Target, a DUF3775 domain-containing protein from Boseongicola sp.: MLDISTGKIVRVIFLSREYGPESTHLTDYISGLNEDEQIGLVALMWVGRETFGADELAEAKQTAREEATAPTEQYLSGIPSLAEYLEDGLDALGIDVADAEDHM

Starting binder, a nanobody (VHH) numbered sequentially along its chain: QVQLVETGGGLVQPGGSLRLSCTASGFSPGKSAMTWYRQAPGKQRELVAVIIRDSTTINYTDSVRGRFTISRDNTKNMVYLQMNSLKPEDTAVYYCNVIYSNSWGQGTQVTVSS

Structure prediction before any mutation:
């Protein structure tokens, strides 16, 4: 569905809050994700920002693939409220992040 | 880099209409999803409308649904926001953008007042 694990999403949320926008910690992590994971992250943010509805996730992913004009890490790190949008997207999709905070 | 020019704002009475226009440099005709946002004084910028390049997905925030129409004119490479039945709460600076951008233009002021 998202093609990115909840654990990786939670990691992006943490890095965004801890180090702020445009930090190398955030951009390095996002740039290391594969293409499908990066597309899923953008689509999730757009659902959280209400650019797409929760029922339009497939269209959001296709749009993220087709409309990219910059590296994903560059685009996402420039969004000051990235963490909040990602959380709102998870809520809108009904995704529980409790498992991502396990004892690993 | 995308540069955006919004035009068509102005002062209008409640119940009136305006059509906003959007031009973007670096825009590929038929390939870009476009958005309109607005920002009222003291408020955060909020989504108004979005159109996907093939026009199969068009979304509006609830407060404007049925009153505003986003559209595209391929003969002029323009994106529009037709705003009907305007209300004082629609007063804001309106911005257009391509969906994959964090860069904002100057916007165009819309003021709805008697």
């Amino acid at each position: 569905m998202l093609d990115i694990s909840t654990g990786k999403i939670v990691r992006v949320i943490f890095l965004s809050r801890e180090y702020g926008p445009e930090s190398t910690h955030l951009t390095d992590y996002i740039s290391g994700l594969n293409e499908d994971e990066q597309i899923g992250l953008v689509a999730l943010m757009w659902v959280g920002r209400e650019t797409f509805g929760a029922d339009e996730l497939a269209e959001a992913k296709q749009t993220a693939r087709e409309e990219a004009t910059a590296p994903t890490e560059q685009y996402l790190s420039g969004i000051p409220s990235l963490a909040e949008y990602l959380e709102d997207g998870l809520d809108a999709l009904g995704i529980d992040v409790a498992d991502a905070e396990d004892h690993m | 880099q995308v540069q955006l020019v919004e035009t068509g704002g102005g002062l209008v009475q409640p119940g009136g209409s305006l059509r906003l226009s959007c031009t973007a440099s670096g825009f590929s005709p038929g390939k870009s999803a476009m958005t309109w946002y607005r920002q009222a004084p003291g408020k955060q910028r909020e989504l108004v409308a979005v159109i996907i390049r093939d026009s199969t997905t068009i979304n509006y925030t609830d407060s404007v649904r049925g009153r505003f129409t986003i559209s595209r004119d391929n003969t002029k490479n323009m994106v529009y926001l037709q705003m009907n039945s305007l209300k004082p709460e629609d007063t804001a600076v309106y911005y257009c953008n391509v969906i994959y951008s964090n860069s904002w233009g100057q916007g165009t002021q819309v003021t709805v007042s008697s």

The target site combines helical residues, including V42, W46, R49, E59, T63, A64, E66 and Y75, with loop residues, including E50 to F52, E56 and E67 to A70. All mutations are in the binder. The structures and outcomes here are computed, and none is measured.

## Design 1: T57Q, N59H

In CDR2, T57 grazes target E56 and E59, while N59 hydrogen bonds to target E56 and the T51 backbone. Once both mutations are in place, the binder is predicted to bind more loosely. No reliable pose emerges, so losing the asparagine's bonds is only a possible cause. The starting design stays.

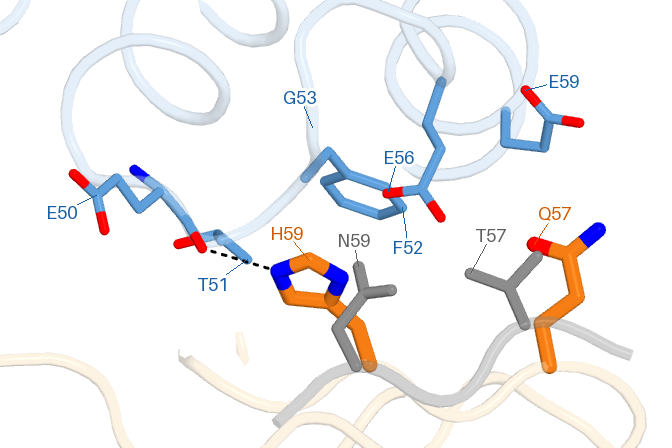
N59H and T57Q are shown near target T51, E56 and E59, with old side chains gray, new ones orange and target residues blue. These views use one predicted model apiece and draw its polar contacts as dashes; the text goes by what most predictions agree on, which may be fewer bonds.

## Design 2: S32Y, A33S, R53K, I99L

In CDR1, S32 brushes target E67, and A33 contacts it through side-chain packing and a backbone hydrogen bond. R53 in CDR2 forms a salt bridge with target E66. I99 in CDR3 packs against target W46, T51, F52, T63 and E67.

As a result of these mutations, considerable predicted affinity is gained. S33 adds a hydroxyl bond to target E67, K53 keeps the bridge and leans on E67, and Y32 lightly touches E67 and T69. L99 packs more narrowly, on target W46 and T51. Better engagement of E67 may explain the gain, though no mutation is isolated. All four carry forward.

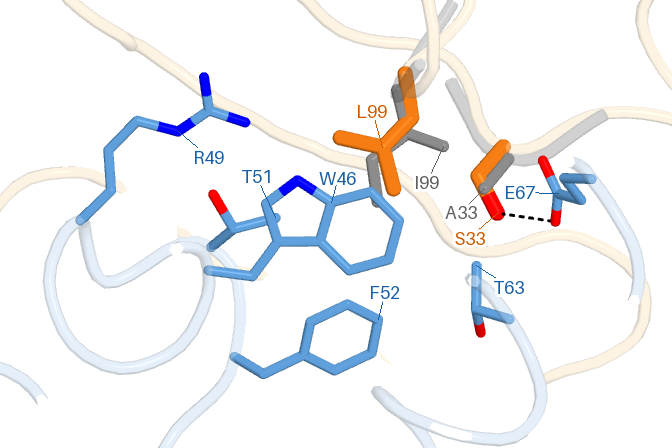
I99L and A33S are shown with target W46, T51, F52 and E67.

## Design 3: K31T, I52K

K31 in CDR1 has no lasting contact, and I52 in CDR2 rests on target F52. This variant is predicted to bind more avidly than the best design so far. K52 keeps that packing and adds a salt bridge to target E56, while T31 only skims E67. Lysine plausibly suits a spot needing both a hydrocarbon stem and a positive tip. Binder Y100 also gains contacts, although some hydrogen bonds disappear elsewhere. Both mutations are kept.

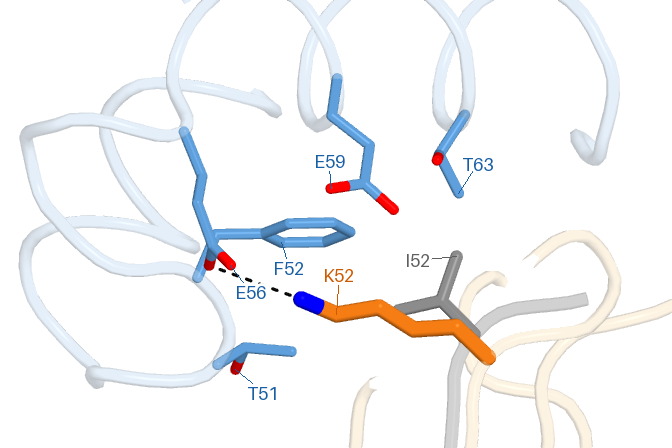
I52K is shown with target F52, E56 and E59.

## Design 4: K53R, L99I

K53 bridges to target E66 and lies against E67. L99 now packs on target W46, T51 and F52, and its backbone bonds to Y75. Following these reversions, the target is expected to be bound less well. R53 bridges both glutamates and I99 packs more widely, so side-chain contacts do not explain the result. Lost backbone bonds, from binder 99 to target Y75 and binder Y100 to target T69, may matter. Design 3 stays.

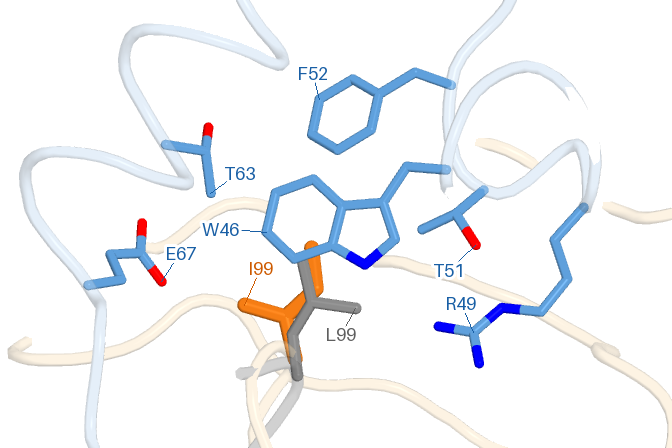
L99I is shown with target W46, T51, F52 and T63.

## Design 5: S33A, K53R, Y100T, S101D

S33 bonds to target E67 and K53 to E66. In CDR3, Y100 packs against target V42, W46, A64, E67, A68 and Y75 and hydrogen bonds to T69 and T72, while S101 sits at the edge. With these mutations installed, modelled binding is much looser. T100 packs only on target W46 and E67, and A33 loses the hydroxyl bond. R53 adds a bridge to E67, and D101 stays peripheral. Threonine probably leaves the ring's pocket underfilled. Design 3 stays.

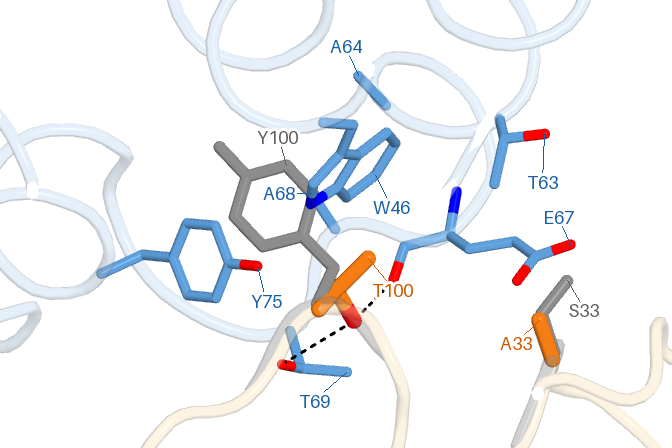
Y100T and S33A are shown with target W46, E67 and Y75.

## Design 6: K52Y, Y100F

K52 contacts target F52 and E56, and Y100 fills its pocket while bonding to target T72. As a result of the pair, much predicted affinity is lost. F100 preserves the packing but loses the T72 bond and a backbone bond to T69. Y52 still touches target F52, trading the salt bridge for a bond to the T51 backbone. Aromatic packing alone seems insufficient, though either mutation could be responsible. Design 3 stays.

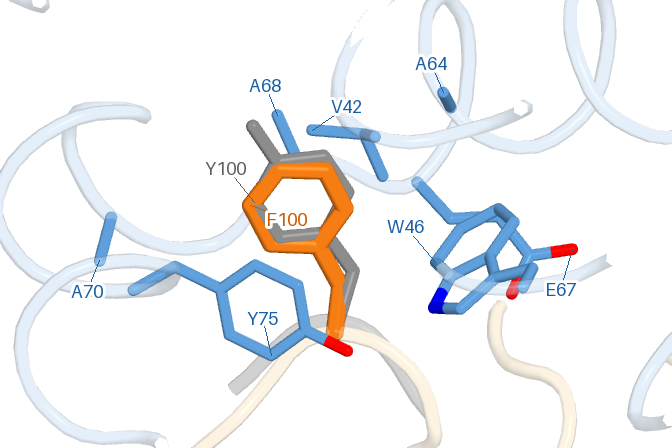
Y100F is shown with target V42, W46, A68 and Y75.

## Design 7: S28T, Y100S

S28 in CDR1 makes no persistent contact, whereas Y100 is embedded beside target W46 and Y75. The variant is likely to bind far less avidly, by prediction, than the best design so far. T28 remains away from the target. S100 hydrogen bonds to target E67 and T69 but loses all the ring's packing, the probable cause. Design 3 stays.

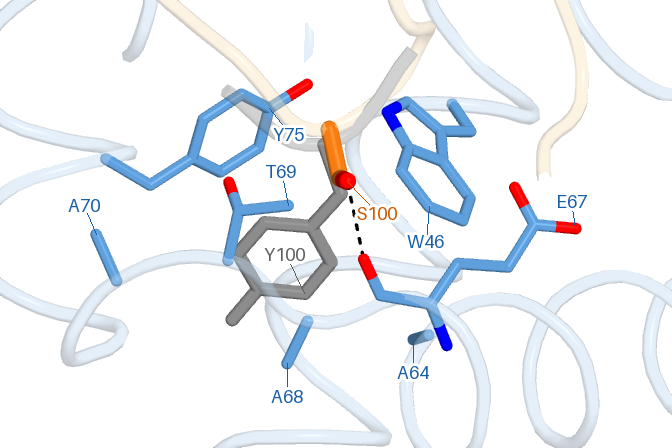
Y100S is shown with target W46, E67, T69 and Y75.

## Design 8: T57K, N102R

T57 grazes target E56, and N102 in CDR3 brushes target A70, Q74 and Y75. Following these mutations, the target is predicted to be bound about as well as before. K57 bridges to target E59, and R102 bridges to E22 and packs on A70 and Q74. However, binder K52 loses its bridge to target E56, and K53 its packing on E67, so gains and losses may cancel. Design 3 stays.

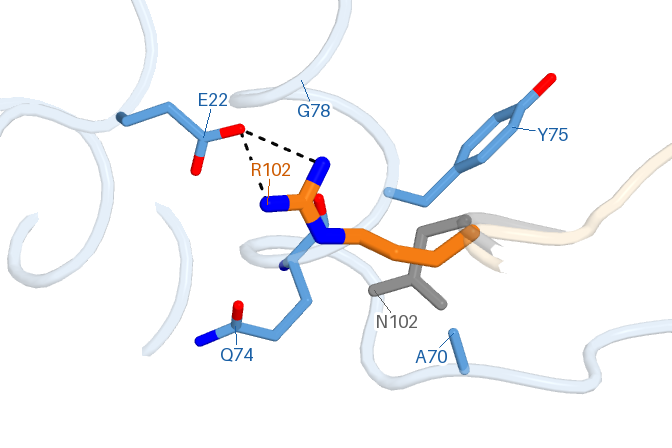
N102R is shown with target E22, A70 and Q74.

## Design 9: Y32S, T57V, L99E, Y100F

Y32 now packs on target E67 and T69, and T57 is marginal. L99 and Y100 both press against target W46. Once all four mutations are made, the binder is expected to bind much more loosely. E99 bridges to target R49 and bonds to W46 and Y75, but gives up T51 and F52. Placing a charge in this hydrophobic patch may be costly. S32 and V57 contribute little contact, F100 lacks the bond to target T72, and binder K52 shifts from target F52 and E56 to E59. Design 3 stays.

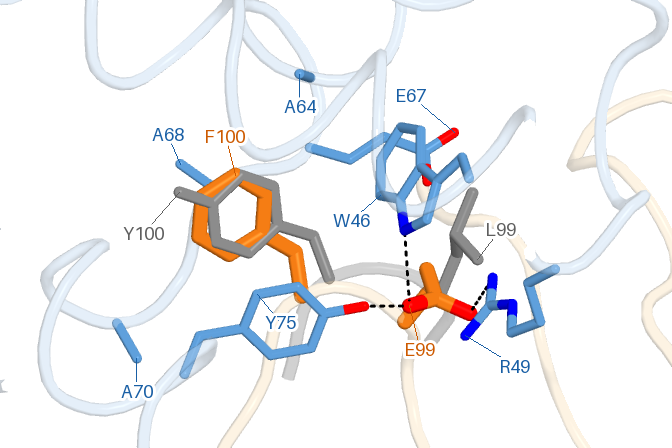
Y100F and L99E are shown with target W46, R49 and Y75.

## Design 10: K52L, S55G, Y100T

K52 pairs with target E56, S55 in CDR2 skims target E59, and Y100 occupies its pocket. These mutations result in a large loss of computed affinity. L52 packs on target F52 and E59 but cannot form a salt bridge, G55 makes no steady contact, and T100 keeps little packing. The missing charge and ring probably both count. Design 3 stays.

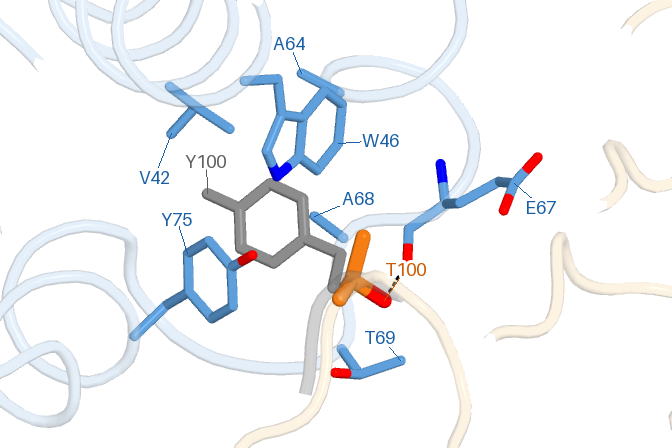
Y100T is shown with target V42, W46, E67 and Y75.

## Design 11: S33A, K52L, Y100T, S101D

S33 bonds to target E67, K52 to E56 and Y100 to T72, while S101 brushes T69 and Y75. This variant is predicted to bind far less avidly than the best design so far. A33 retains only its backbone bond, L52 only its packing on target F52, and T100 a fraction of the pocket contacts. D101 adds nothing, so the combined losses are the likely reason. Design 3 stays.

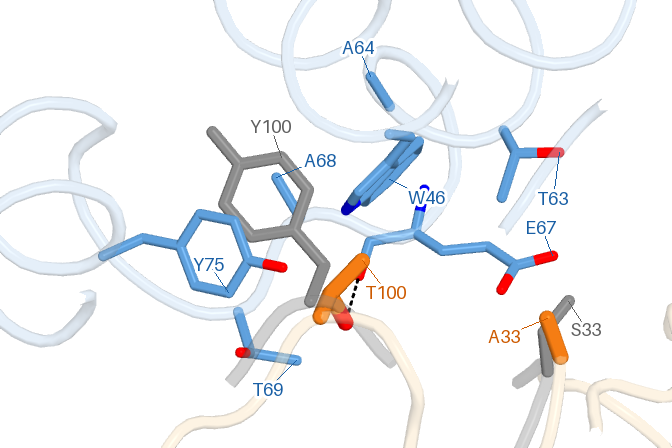
Y100T and S33A are shown with target W46, E67 and T69.

## Design 12: Y32E, D54E, N102S

Y32 lies on target E67 and T69, D54 in CDR2 sits near the like-charged target E66, and N102 is peripheral. Following these mutations, modelled binding is much worse. E32 replaces ring packing with a negative charge beside target E67, which probably repels it. E54 has no lasting contact, and S102 packs on target Q74. Design 3 stays.

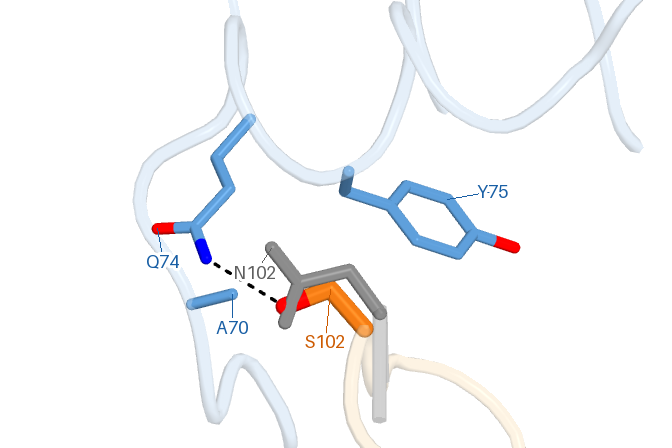
N102S is shown with target A70, Q74 and Y75.

## Design 13: Y32F, S33D, N59D

Y32 and S33 both engage target E67, and N59 bonds to the target T51 backbone. With the mutations in place, the binder is predicted to hold the target much more loosely. D33 puts a carboxylate beside target E67 in place of a hydrogen bond donor, likely causing repulsion. F32 keeps E67 but loses T69, and D59 merely grazes target E50 and T51. Design 3 stays.

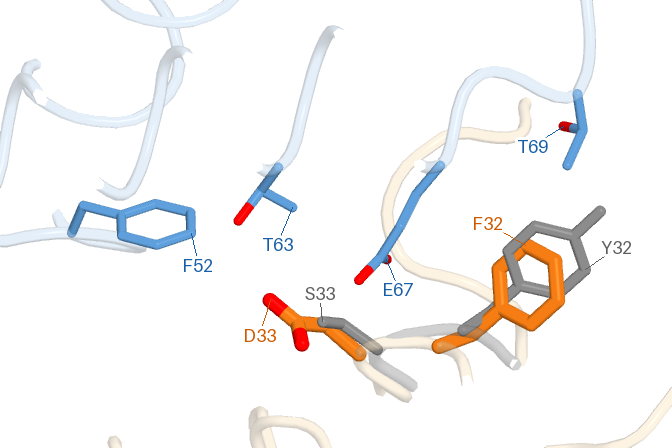
S33D and Y32F are shown with target E67 and T69.

## Design 14: K52L, D54S, T57P, Y100T

K52 bridges to target E56, which T57 brushes. D54 lies near target E66, and Y100 fills its pocket. As a result of these mutations, expected affinity falls sharply. S54 removes a like-charge pairing, but neither it nor P57 makes steady contact. L52 loses the bridge and T100 most of the packing, which probably outweighs any relief. Design 3 stays.

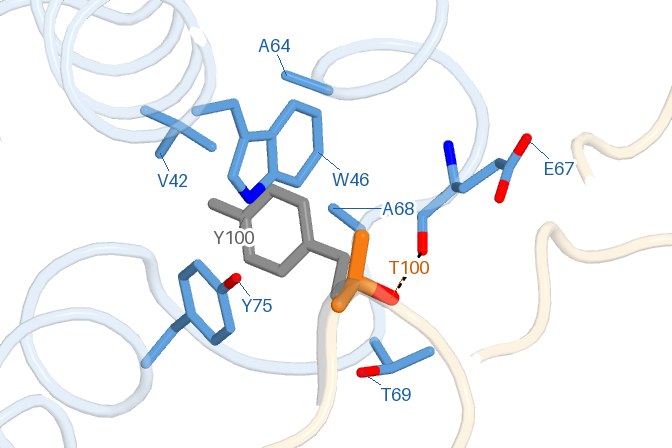
Y100T is shown with target W46, A64, A68 and Y75.

## Design 15: S33G, K52M, K53R

S33, K52 and K53 engage target E67, E56 and E66, respectively. The variant is expected to bind far less avidly than the best design so far. Its pose is too uncertain to assign contacts. Glycine lacks the hydroxyl and methionine the charge, but that explanation is tentative. Design 3 stays.

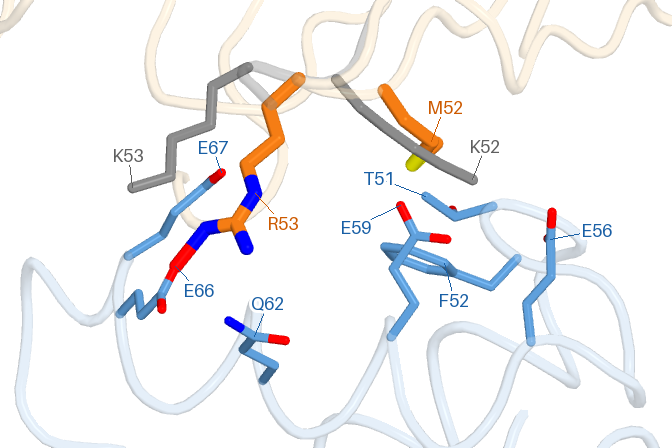
K53R and K52M are shown with target F52, E56, E66 and E67.

## Design 16: K52I, K53N, T57N, Y100R

K52 and K53 bridge to target E56 and E66, T57 is marginal, and Y100 packs broadly. Following these mutations, the target is predicted to be bound much more weakly. Both bridges disappear, although I52 still touches target F52 and N53 bonds to E67. N57 stays marginal. R100 reaches target W46, A68, T72 and Y75 but misses V42, suggesting that length cannot fully replace a ring. Design 3 stays.

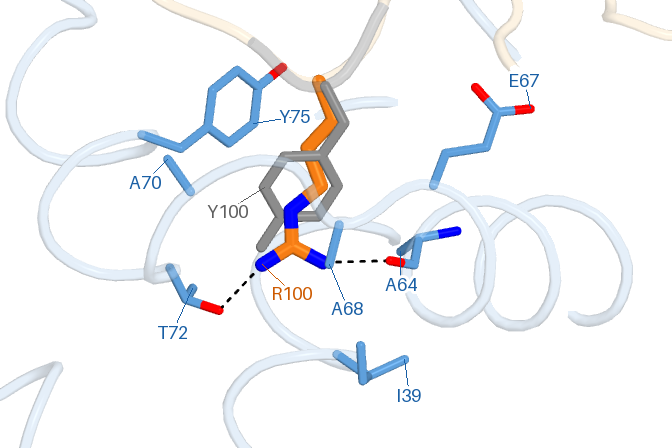
Y100R is shown with target A64, A68, T72 and Y75.

## Design 17: G30S, D54S, I58T

G30 in CDR1 and I58 in CDR2 make no lasting contacts, while D54 sits near target E66. Once these mutations are made, modelled binding is tighter. S30 and T58 remain out of contact. S54 packs on target E59, and the backbone of binder S55 gains a bond to it. Removing repulsion plausibly helps, now with K52 and Y100 intact, unlike in design 14. Indirect effects from the other two mutations remain possible. All three carry forward.

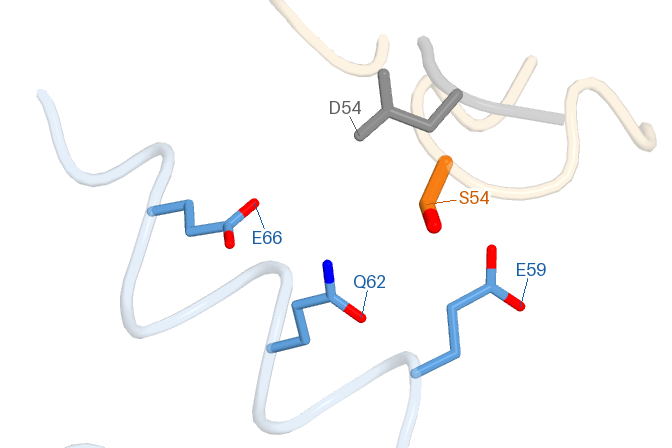
D54S is shown with target E59, Q62 and E66.

## Design 18: Y100D, N102Y

Y100 fills its pocket, and N102 now rests on target A70. As a result of this pair, much predicted affinity is lost. D100 hydrogen bonds to target T69 but no longer packs on V42, W46, A64 or E67. A small charged group probably fits this largely hydrophobic pocket poorly, and Y102 packing on target A70 and Q74 does not compensate. Design 17 stays.

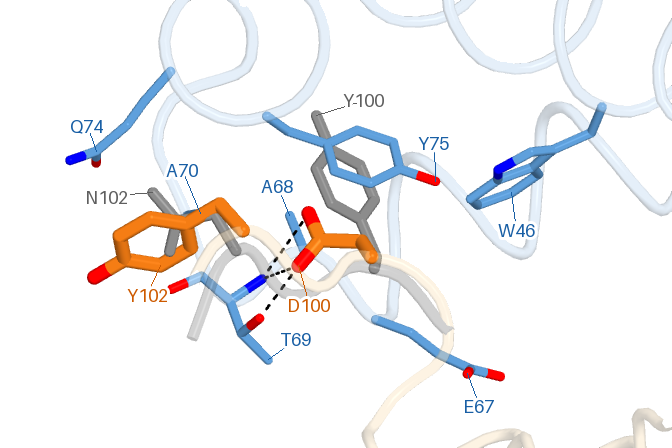
Y100D and N102Y are shown with target W46, T69, A70 and Q74.

## What the predictions favor

Design 17 is the best overall, with a confidently modelled interface and far better predicted binding than the start.

Its sequence: QVQLVETGGGLVQPGGSLRLSCTASGFSPSTYSMTWYRQAPGKQRELVAVIKKSSTTTNYTDSVRGRFTISRDNTKNMVYLQMNSLKPEDTAVYYCNVLYSNSWGQGTQVTVSS

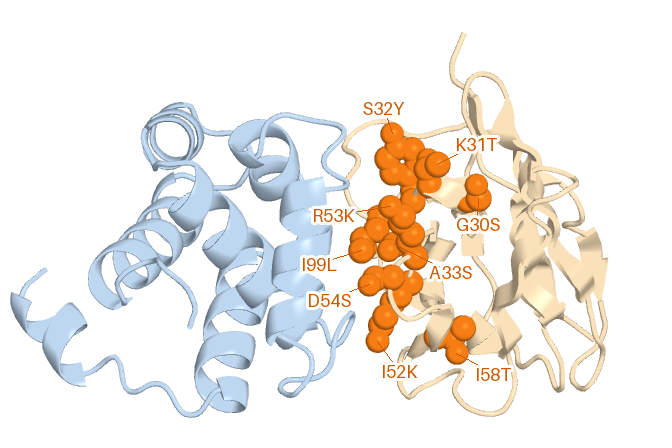
The final complex is shown with the target pale blue, the binder pale orange and side chains that differ from the start as orange spheres.

The predictions favor a hydrophobic CDR3 anchor. Binder Y100 fills the pocket around target V42, W46 and Y75 and bonds to T72, while L99 covers target W46, T51 and F52. Every design replacing Y100 fares much worse, even with phenylalanine, though each also carries other mutations.

Around this anchor, the acidic target favors donors and well-placed positive charge: binder Y32, S33 and K53 at target E67, K52 across target F52 and E56, and a small neutral S54 beside target E59. Framework Y37 and L47 add contacts with target R49.

The predictions argue against acidic residues at binder positions 32, 33, 54 and 99, small side chains at 100, and losing the charge at 52. Extra salt bridges from 53, 57 or 102 bring no predicted gain in designs that also lose established contacts.